# A minibinder for a Qipengyuania DUF1579 protein

The starting design was a 63-residue helical minibinder that could not be placed reliably on its target, a DUF1579 domain-containing protein from Qipengyuania.

Target sequence: MITTSIALLFLQAASTDAPQPATPPPPPPRCEGENYEAFDFWVGEWQVTPAAGGDPIADSRIEKVSANCAIRETWMPYRGGHGTSLSAYDPQTNNWHQLWVGARPGRVFFDGGPHEGKMILTGYWGKDAQGNSQLVRMTYSVQGDGSVRQYGQASVDHGQTWTDSFDLIYRRKDAAE

Starting binder: MSFLERLAKALDKLFPGKEFTPEEAAAFMRKHKDYLLGNIEFMLLSQPRTREESDELYDIFEE

Predicted starting complex, target first:
Amino acid sequence: MITTSIALLFLQAASTDAPQPATPPPPPPRCEGENYEAFDFWVGEWQVTPAAGGDPIADSRIEKVSANCAIRETWMPYRGGHGTSLSAYDPQTNNWHQLWVGARPGRVFFDGGPHEGKMILTGYWGKDAQGNSQLVRMTYSVQGDGSVRQYGQASVDHGQTWTDSFDLIYRRKDAAE
Amino acid sequence: MSFLERLAKALDKLFPGKEFTPEEAAAFMRKHKDYLLGNIEFMLLSQPRTREESDELYDIFEE
Repeated sequence: MITTSIALLFLQAASTDAPQPATPPPPPPRCEGENYEAFDFWVGEWQVTPAAGGDPIADSRIEKVSANCAIRETWMPYRGGHGTSLSAYDPQTNNWHQLWVGARPGRVFFDGGPHEGKMILTGYWGKDAQGNSQLVRMTYSVQGDGSVRQYGQASVDHGQTWTDSFDLIYRRKDAAE
Repeated sequence: MSFLERLAKALDKLFPGKEFTPEEAAAFMRKHKDYLLGNIEFMLLSQPRTREESDELYDIFEE
């Protein structure tokens, strides 16, 4: 009786201080949920036209890549050089980032995130005619017909004032009539 | 209106107080193509145009 009680006490004390049986390690974090999915509306196969009209100017393929941790655009204009971007949510900064590399020297880094159902990405891109650095703000939004607008604005006073820049409509290739 | 005339008018909006002839607009764009590709070309991407007009625009950039 006493020996059994002592062994049980040692087992209970060892069990309470001993490591629990190893729980399985948690599964690796996945790139899912609202933060990662905020730009999913841009995923697709698109034909791109200036917002004011005219003929289409490019095809664009936009894919989830890297186990859904990033979105890649392949920009394929009918004239001019192709480009590539990689857009991703970074949980360490709670921001979205995009790297754009076109067919010309240099690259552009954008930073931003979702705002009221739109994606807003901002970064320095080039200079104006007077040599001032140009801050570009891109606003991506879903239109009533399911198209996606990419509306560009530029600032030469570091975001104090803005003027219109590029303005593009992405239309799904299989949705065109 | 020819495409070069439309291009000259678009440049007039970007550079108020300058009036470009079509030939001056083409020459300006050739001389400044690296700058224009990074700044002005983006604004011109919003311009409605035909396939033929797009070819003409990019031929200017490639000269």

All structures and outcomes here were computed, and no affinity was measured. Each variant was built on and compared with the baseline, the best design up to that point. Substitutions always refer to the binder.

## Helix 1 and the loop into helix 3

The first variant, L to Q at position 14, was predicted to bind more tightly and became the baseline. In helix 1, Q14 hydrogen-bonded to the backbone of target D164, which a leucine side chain cannot do. That bond may have helped settle the binder into position.

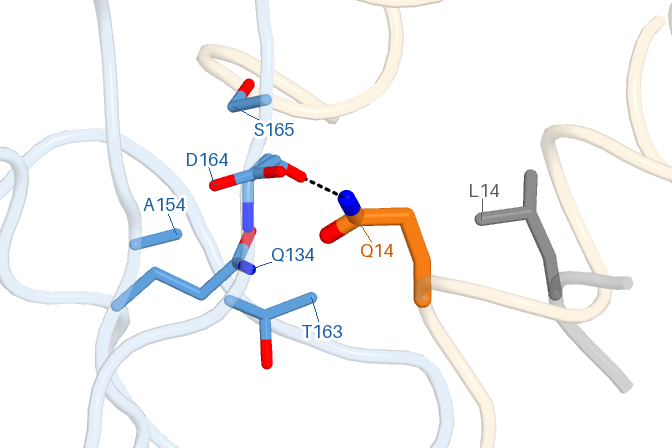
L to Q at position 14 near target T163, D164 and S165, with the old side chain gray, the new one orange and target residues blue. Throughout, dashed lines are the polar contacts of just the one model drawn; the text follows the consensus of the predictions, so the two can differ.

With R to F at position 49 and S to T at position 54, the modelled interaction got stronger, and both were kept. Loop residue 49 retained its backbone hydrogen bond to target D55, while T54 in helix 3 gained contact with target R79. Binder L45 and S46 also engaged target I57 and D167, though other contacts were lost. Neither substitution could be credited alone.

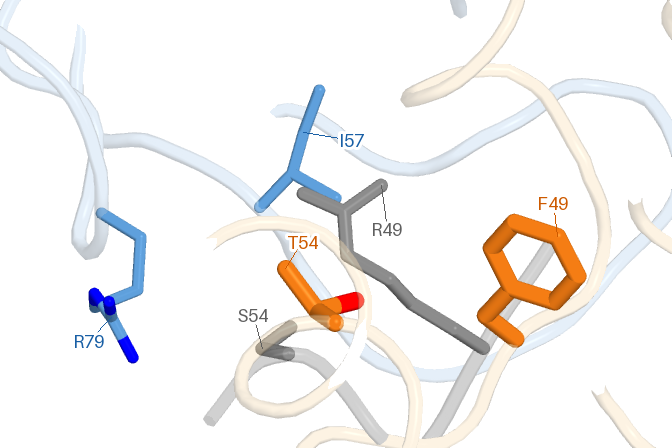
R to F at position 49 and S to T at position 54, with target I57 and R79.

K to R at position 13 tightened predicted binding and was carried forward. The lysine had only grazed target T163, the arginine found no lasting partner, and binder T54 left target R79. The contacts did not explain the gain.

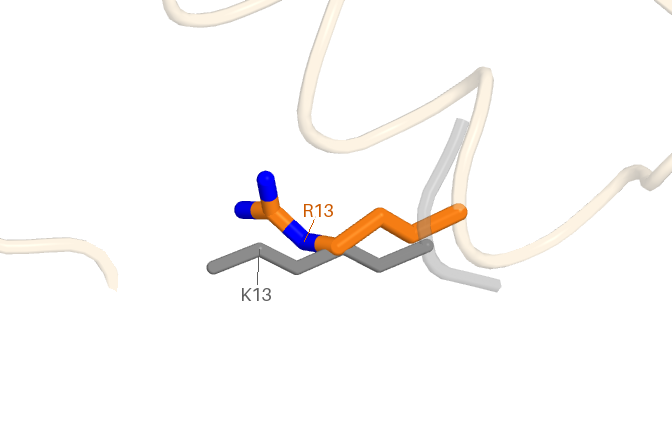
K to R at position 13, with no target residue near enough to draw.

## Helix 2 and its flanking contacts

Y to Q at position 35 weakened the modelled interaction and was dropped. This helix 2 tyrosine had lain against target K127, D128 and A129 and hydrogen-bonded to the backbone of D128. Glutamine held none of these contacts, suggesting that hydrogen-bonding ability was insufficient without the ring's reach and breadth.

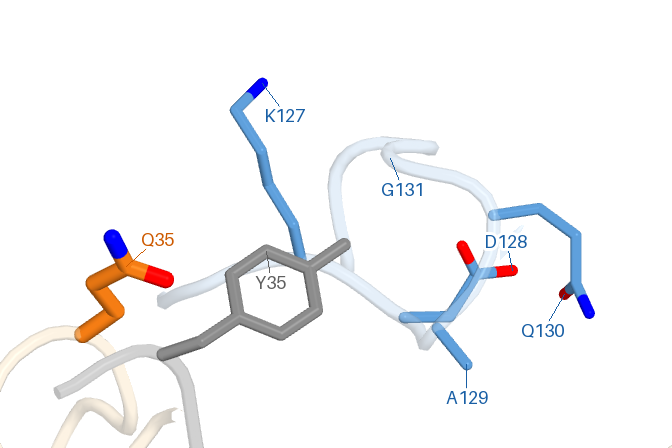
Y to Q at position 35 beside target K127, D128 and A129.

A variant combining I to Q at position 40 with P to V at position 48 was predicted to bind far more weakly and was discarded. Binder I40 had brushed target K127 and Q134, and loop residue P48 had rested on target A52 and G53. The variant had no reliable placement. Losing proline's rigidity may have mattered, but either change could have been responsible.

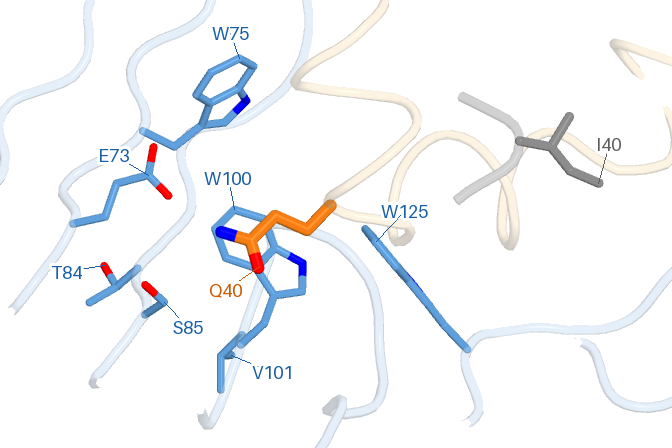
I to Q at position 40, overlaid on the baseline's pose, with target W75, W100 and W125.

After L to K at position 45 and E to A at position 62, the modelled interaction got much weaker, so the baseline stood. Binder L45 had leaned on target I57, and E62 in helix 3 had formed a salt bridge with target R79. Placement became uncertain, plausibly because a charge replaced a hydrophobic contact, the salt bridge was removed, or both.

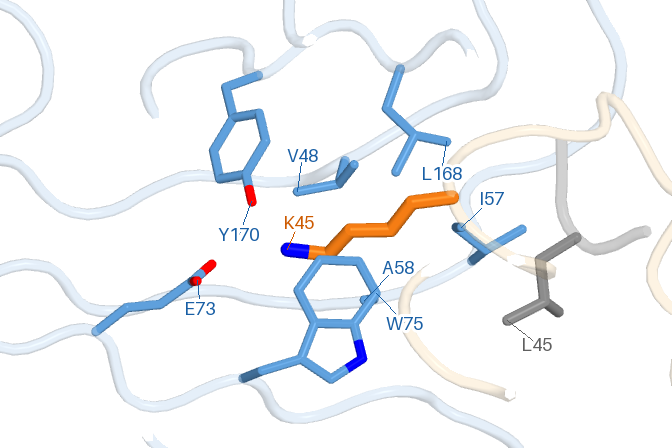
L to K at position 45, overlaid on the baseline's pose, near target I57, W75 and L168.

F to L at position 42 together with Y to N at position 58 sharply weakened predicted binding, and neither was kept. Binder F42 had nestled among target W75, W100, W125 and F166, while Y58 had covered target R79 and G80. The variant could not be positioned with confidence. Both replacements were smaller and nonaromatic, and probably covered less surface, though their effects were not separated.

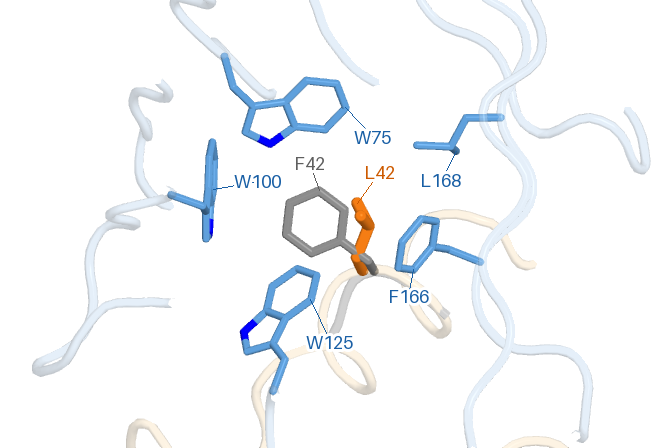
F to L at position 42 among target W75, W100, W125 and F166.

The variant with M to F at position 43 was predicted to bind more weakly and was set aside. Both side chains touched target S165. Binder N39 gained contacts with target S165 and F166, but Q14 lost its bond to target D164. A rigid ring may have fitted this spot less well than flexible methionine.

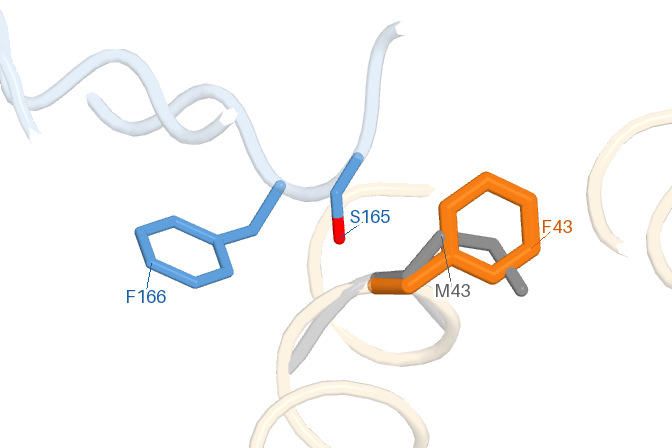
M to F at position 43 beside target S165 and F166.

F to D at position 49 made the modelled interaction much weaker and was rejected. Phenylalanine had bonded to target D55 through its backbone, whereas the aspartate variant had no dependable binding position. Repulsion between the two aspartates was one possible cause.

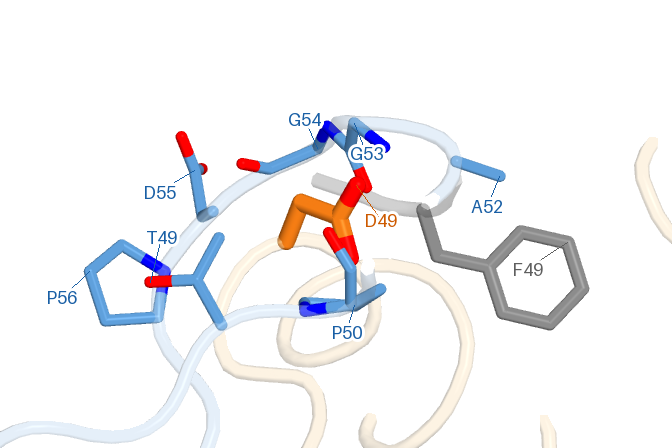
F to D at position 49, overlaid on the baseline's pose, near target G53, G54 and D55.

With I to Y at position 40, the binder was predicted to bind more tightly, and this became the baseline. Where isoleucine had scarcely reached target Q134, tyrosine lay against it and formed a hydrogen bond, probably helped by its longer, hydroxyl-tipped side chain. Binder Y35 and N39 also gained bonds to the backbone of target K127. The improvement came despite losing the bond from binder Q14 to target D164 and contacts from binder F15 and F28.

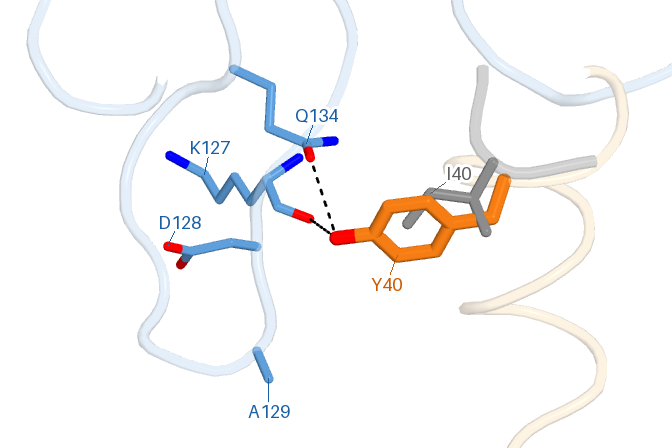
I to Y at position 40 beside target K127, D128, A129 and Q134.

Pairing L to K at position 45 with P to S at position 48 greatly weakened the modelled interaction, and the pair was dropped. No reliable arrangement replaced the contacts of binder L45 with target I57 and binder P48 with target A52 and G53. Both positions may need nonpolar side chains, but neither was tested alone.

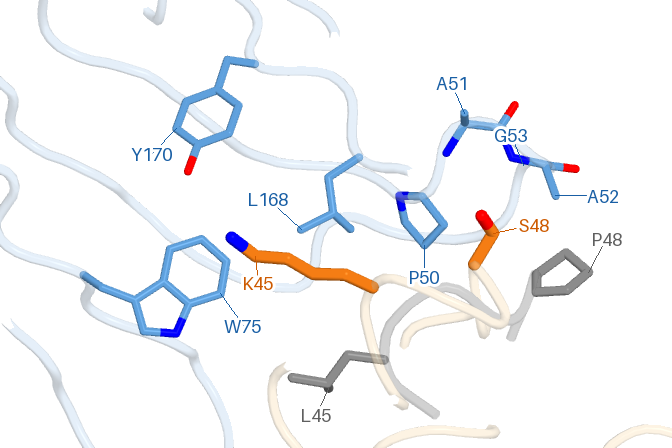
L to K at position 45 and P to S at position 48, overlaid on the baseline's pose, near target A52, G53, W75 and L168.

For F to E at position 42 with M to L at position 43, predicted binding was far weaker, leaving the baseline unchanged. Binder F42 had occupied the target's aromatic cluster and M43 had touched target S165, but the variant's position was uncertain. Burying a carboxylate among rings would be costly, although the leucine may also have contributed.

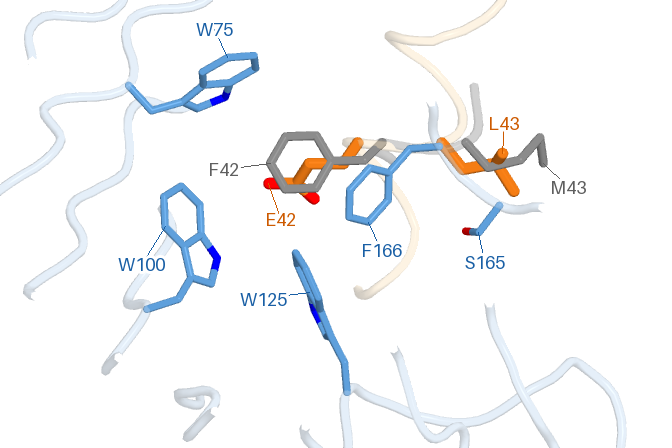
F to E at position 42 and M to L at position 43, with target W75, W100, W125, S165 and F166.

## Around target R79, D55 and R104

Y to Q at position 58 left the modelled interaction much weaker and was not retained. Glutamine still touched target R79 but lost G80. Despite some gains elsewhere, binder L45 left target I57, and binder Y35 and N39 lost their bonds to target K127. A broad ring probably suited this arginine and glycine surface better than an amide, consistent with the earlier asparagine variant.

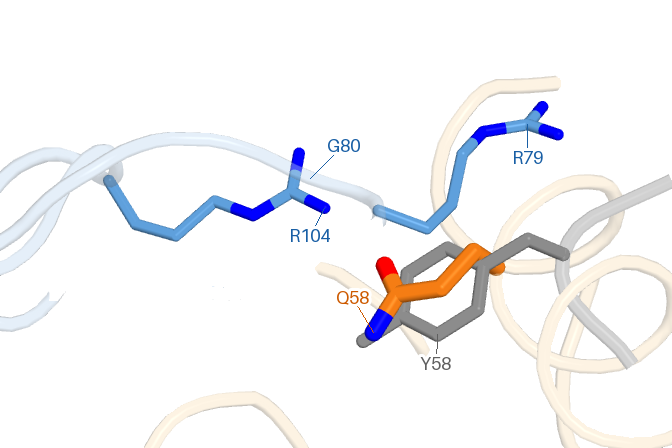
Y to Q at position 58 near target R79, G80 and R104.

The combination of L to N at position 45 and F to Y at position 49 was predicted to bind much more weakly and was discarded. N45 still met target I57, and Y49 kept the backbone bond to target D55. Farther away, binder F15 left target A129 and Y35 lost its bond to target D128. A polar amide against isoleucine may have been a poor match, but the added hydroxyl at 49 could not be excluded.

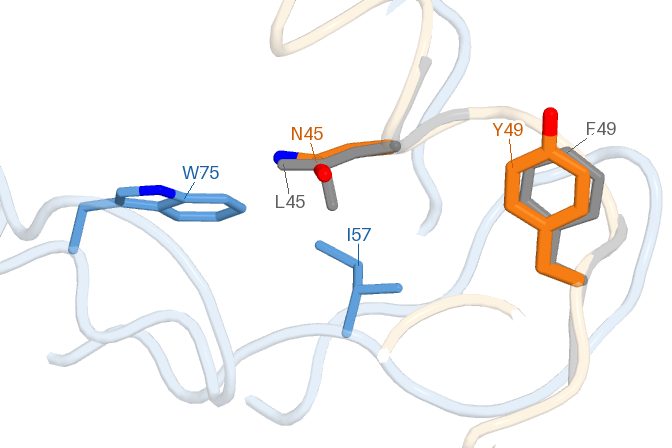
L to N at position 45 and F to Y at position 49, with target I57 and W75.

Under F to H at position 49, the modelled interaction got weaker, so phenylalanine stayed. The backbone bond to target D55 survived. Although some contacts appeared elsewhere, binder P48 left target A52, and binder Y40 and S46 lost hydrogen bonds to target Q134 and D167. The nonpolar ring may have supported the loop's shape better than the more polar alternatives.

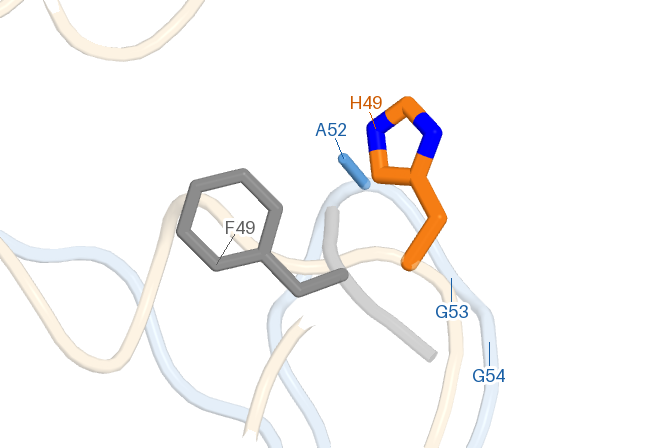
F to H at position 49 beside target A52, G53 and G54.

L to W at position 37 was predicted to weaken binding greatly and was rejected. Both residues contacted target R104. Binder Q14 regained target D164, while binder N39 traded its bond to target K127 for contact with W125 and V136. The bulky indole may have nudged helix 2, though these shifts did not clearly explain so large a loss.

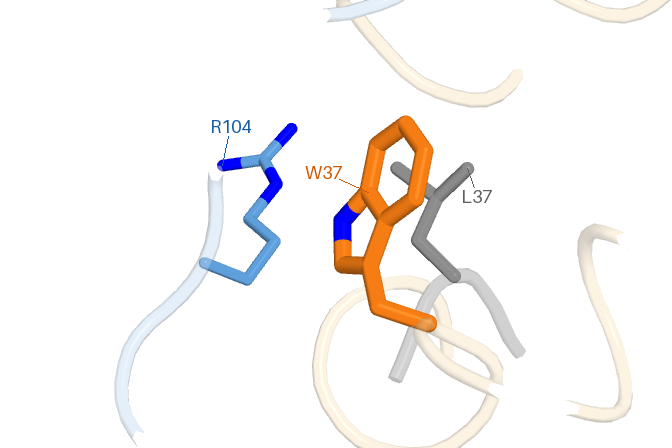
L to W at position 37 beside target R104.

## What the target wants

The best design carried K to R at position 13, L to Q at position 14, I to Y at position 40, R to F at position 49 and S to T at position 54. It had a confidently modelled interface and was predicted to bind far more tightly than the start.

Final binder: MSFLERLAKALDRQFPGKEFTPEEAAAFMRKHKDYLLGNYEFMLLSQPFTREETDELYDIFEE

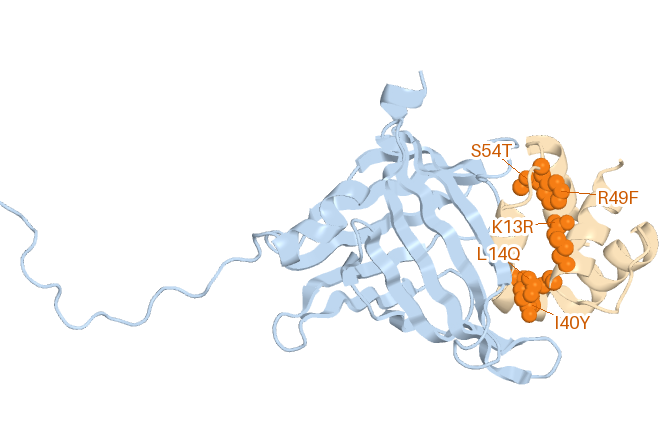
The final complex, with the target pale blue, the binder pale orange and side chains differing from the start as orange spheres.

The predictions favored an interface centered on helix 2. Binder F42 sat among target W75, W100, W125 and F166, with L45 against target I57 and P48 against target A52 and G53. Nonpolar side chains looked preferable at these positions, although each was changed only alongside another.

Single substitutions gave firmer support for tyrosine at binder position 35, against target K127 to A129, at 40, against target Q134, and at 58, over target R79 and G80. They also favored leucine at 37, methionine at 43 and phenylalanine at 49. Q14 and R13 each helped when introduced but held no steady target contact in the final model.

Binder D55, D59 and E62 formed salt bridges with target R79, and binder E41 with target R104, suggesting that these positions should stay acidic. The predictions argued against glutamine at 35 or 58, bulky rings at 37 or 43, and histidine or, especially, aspartate at 49.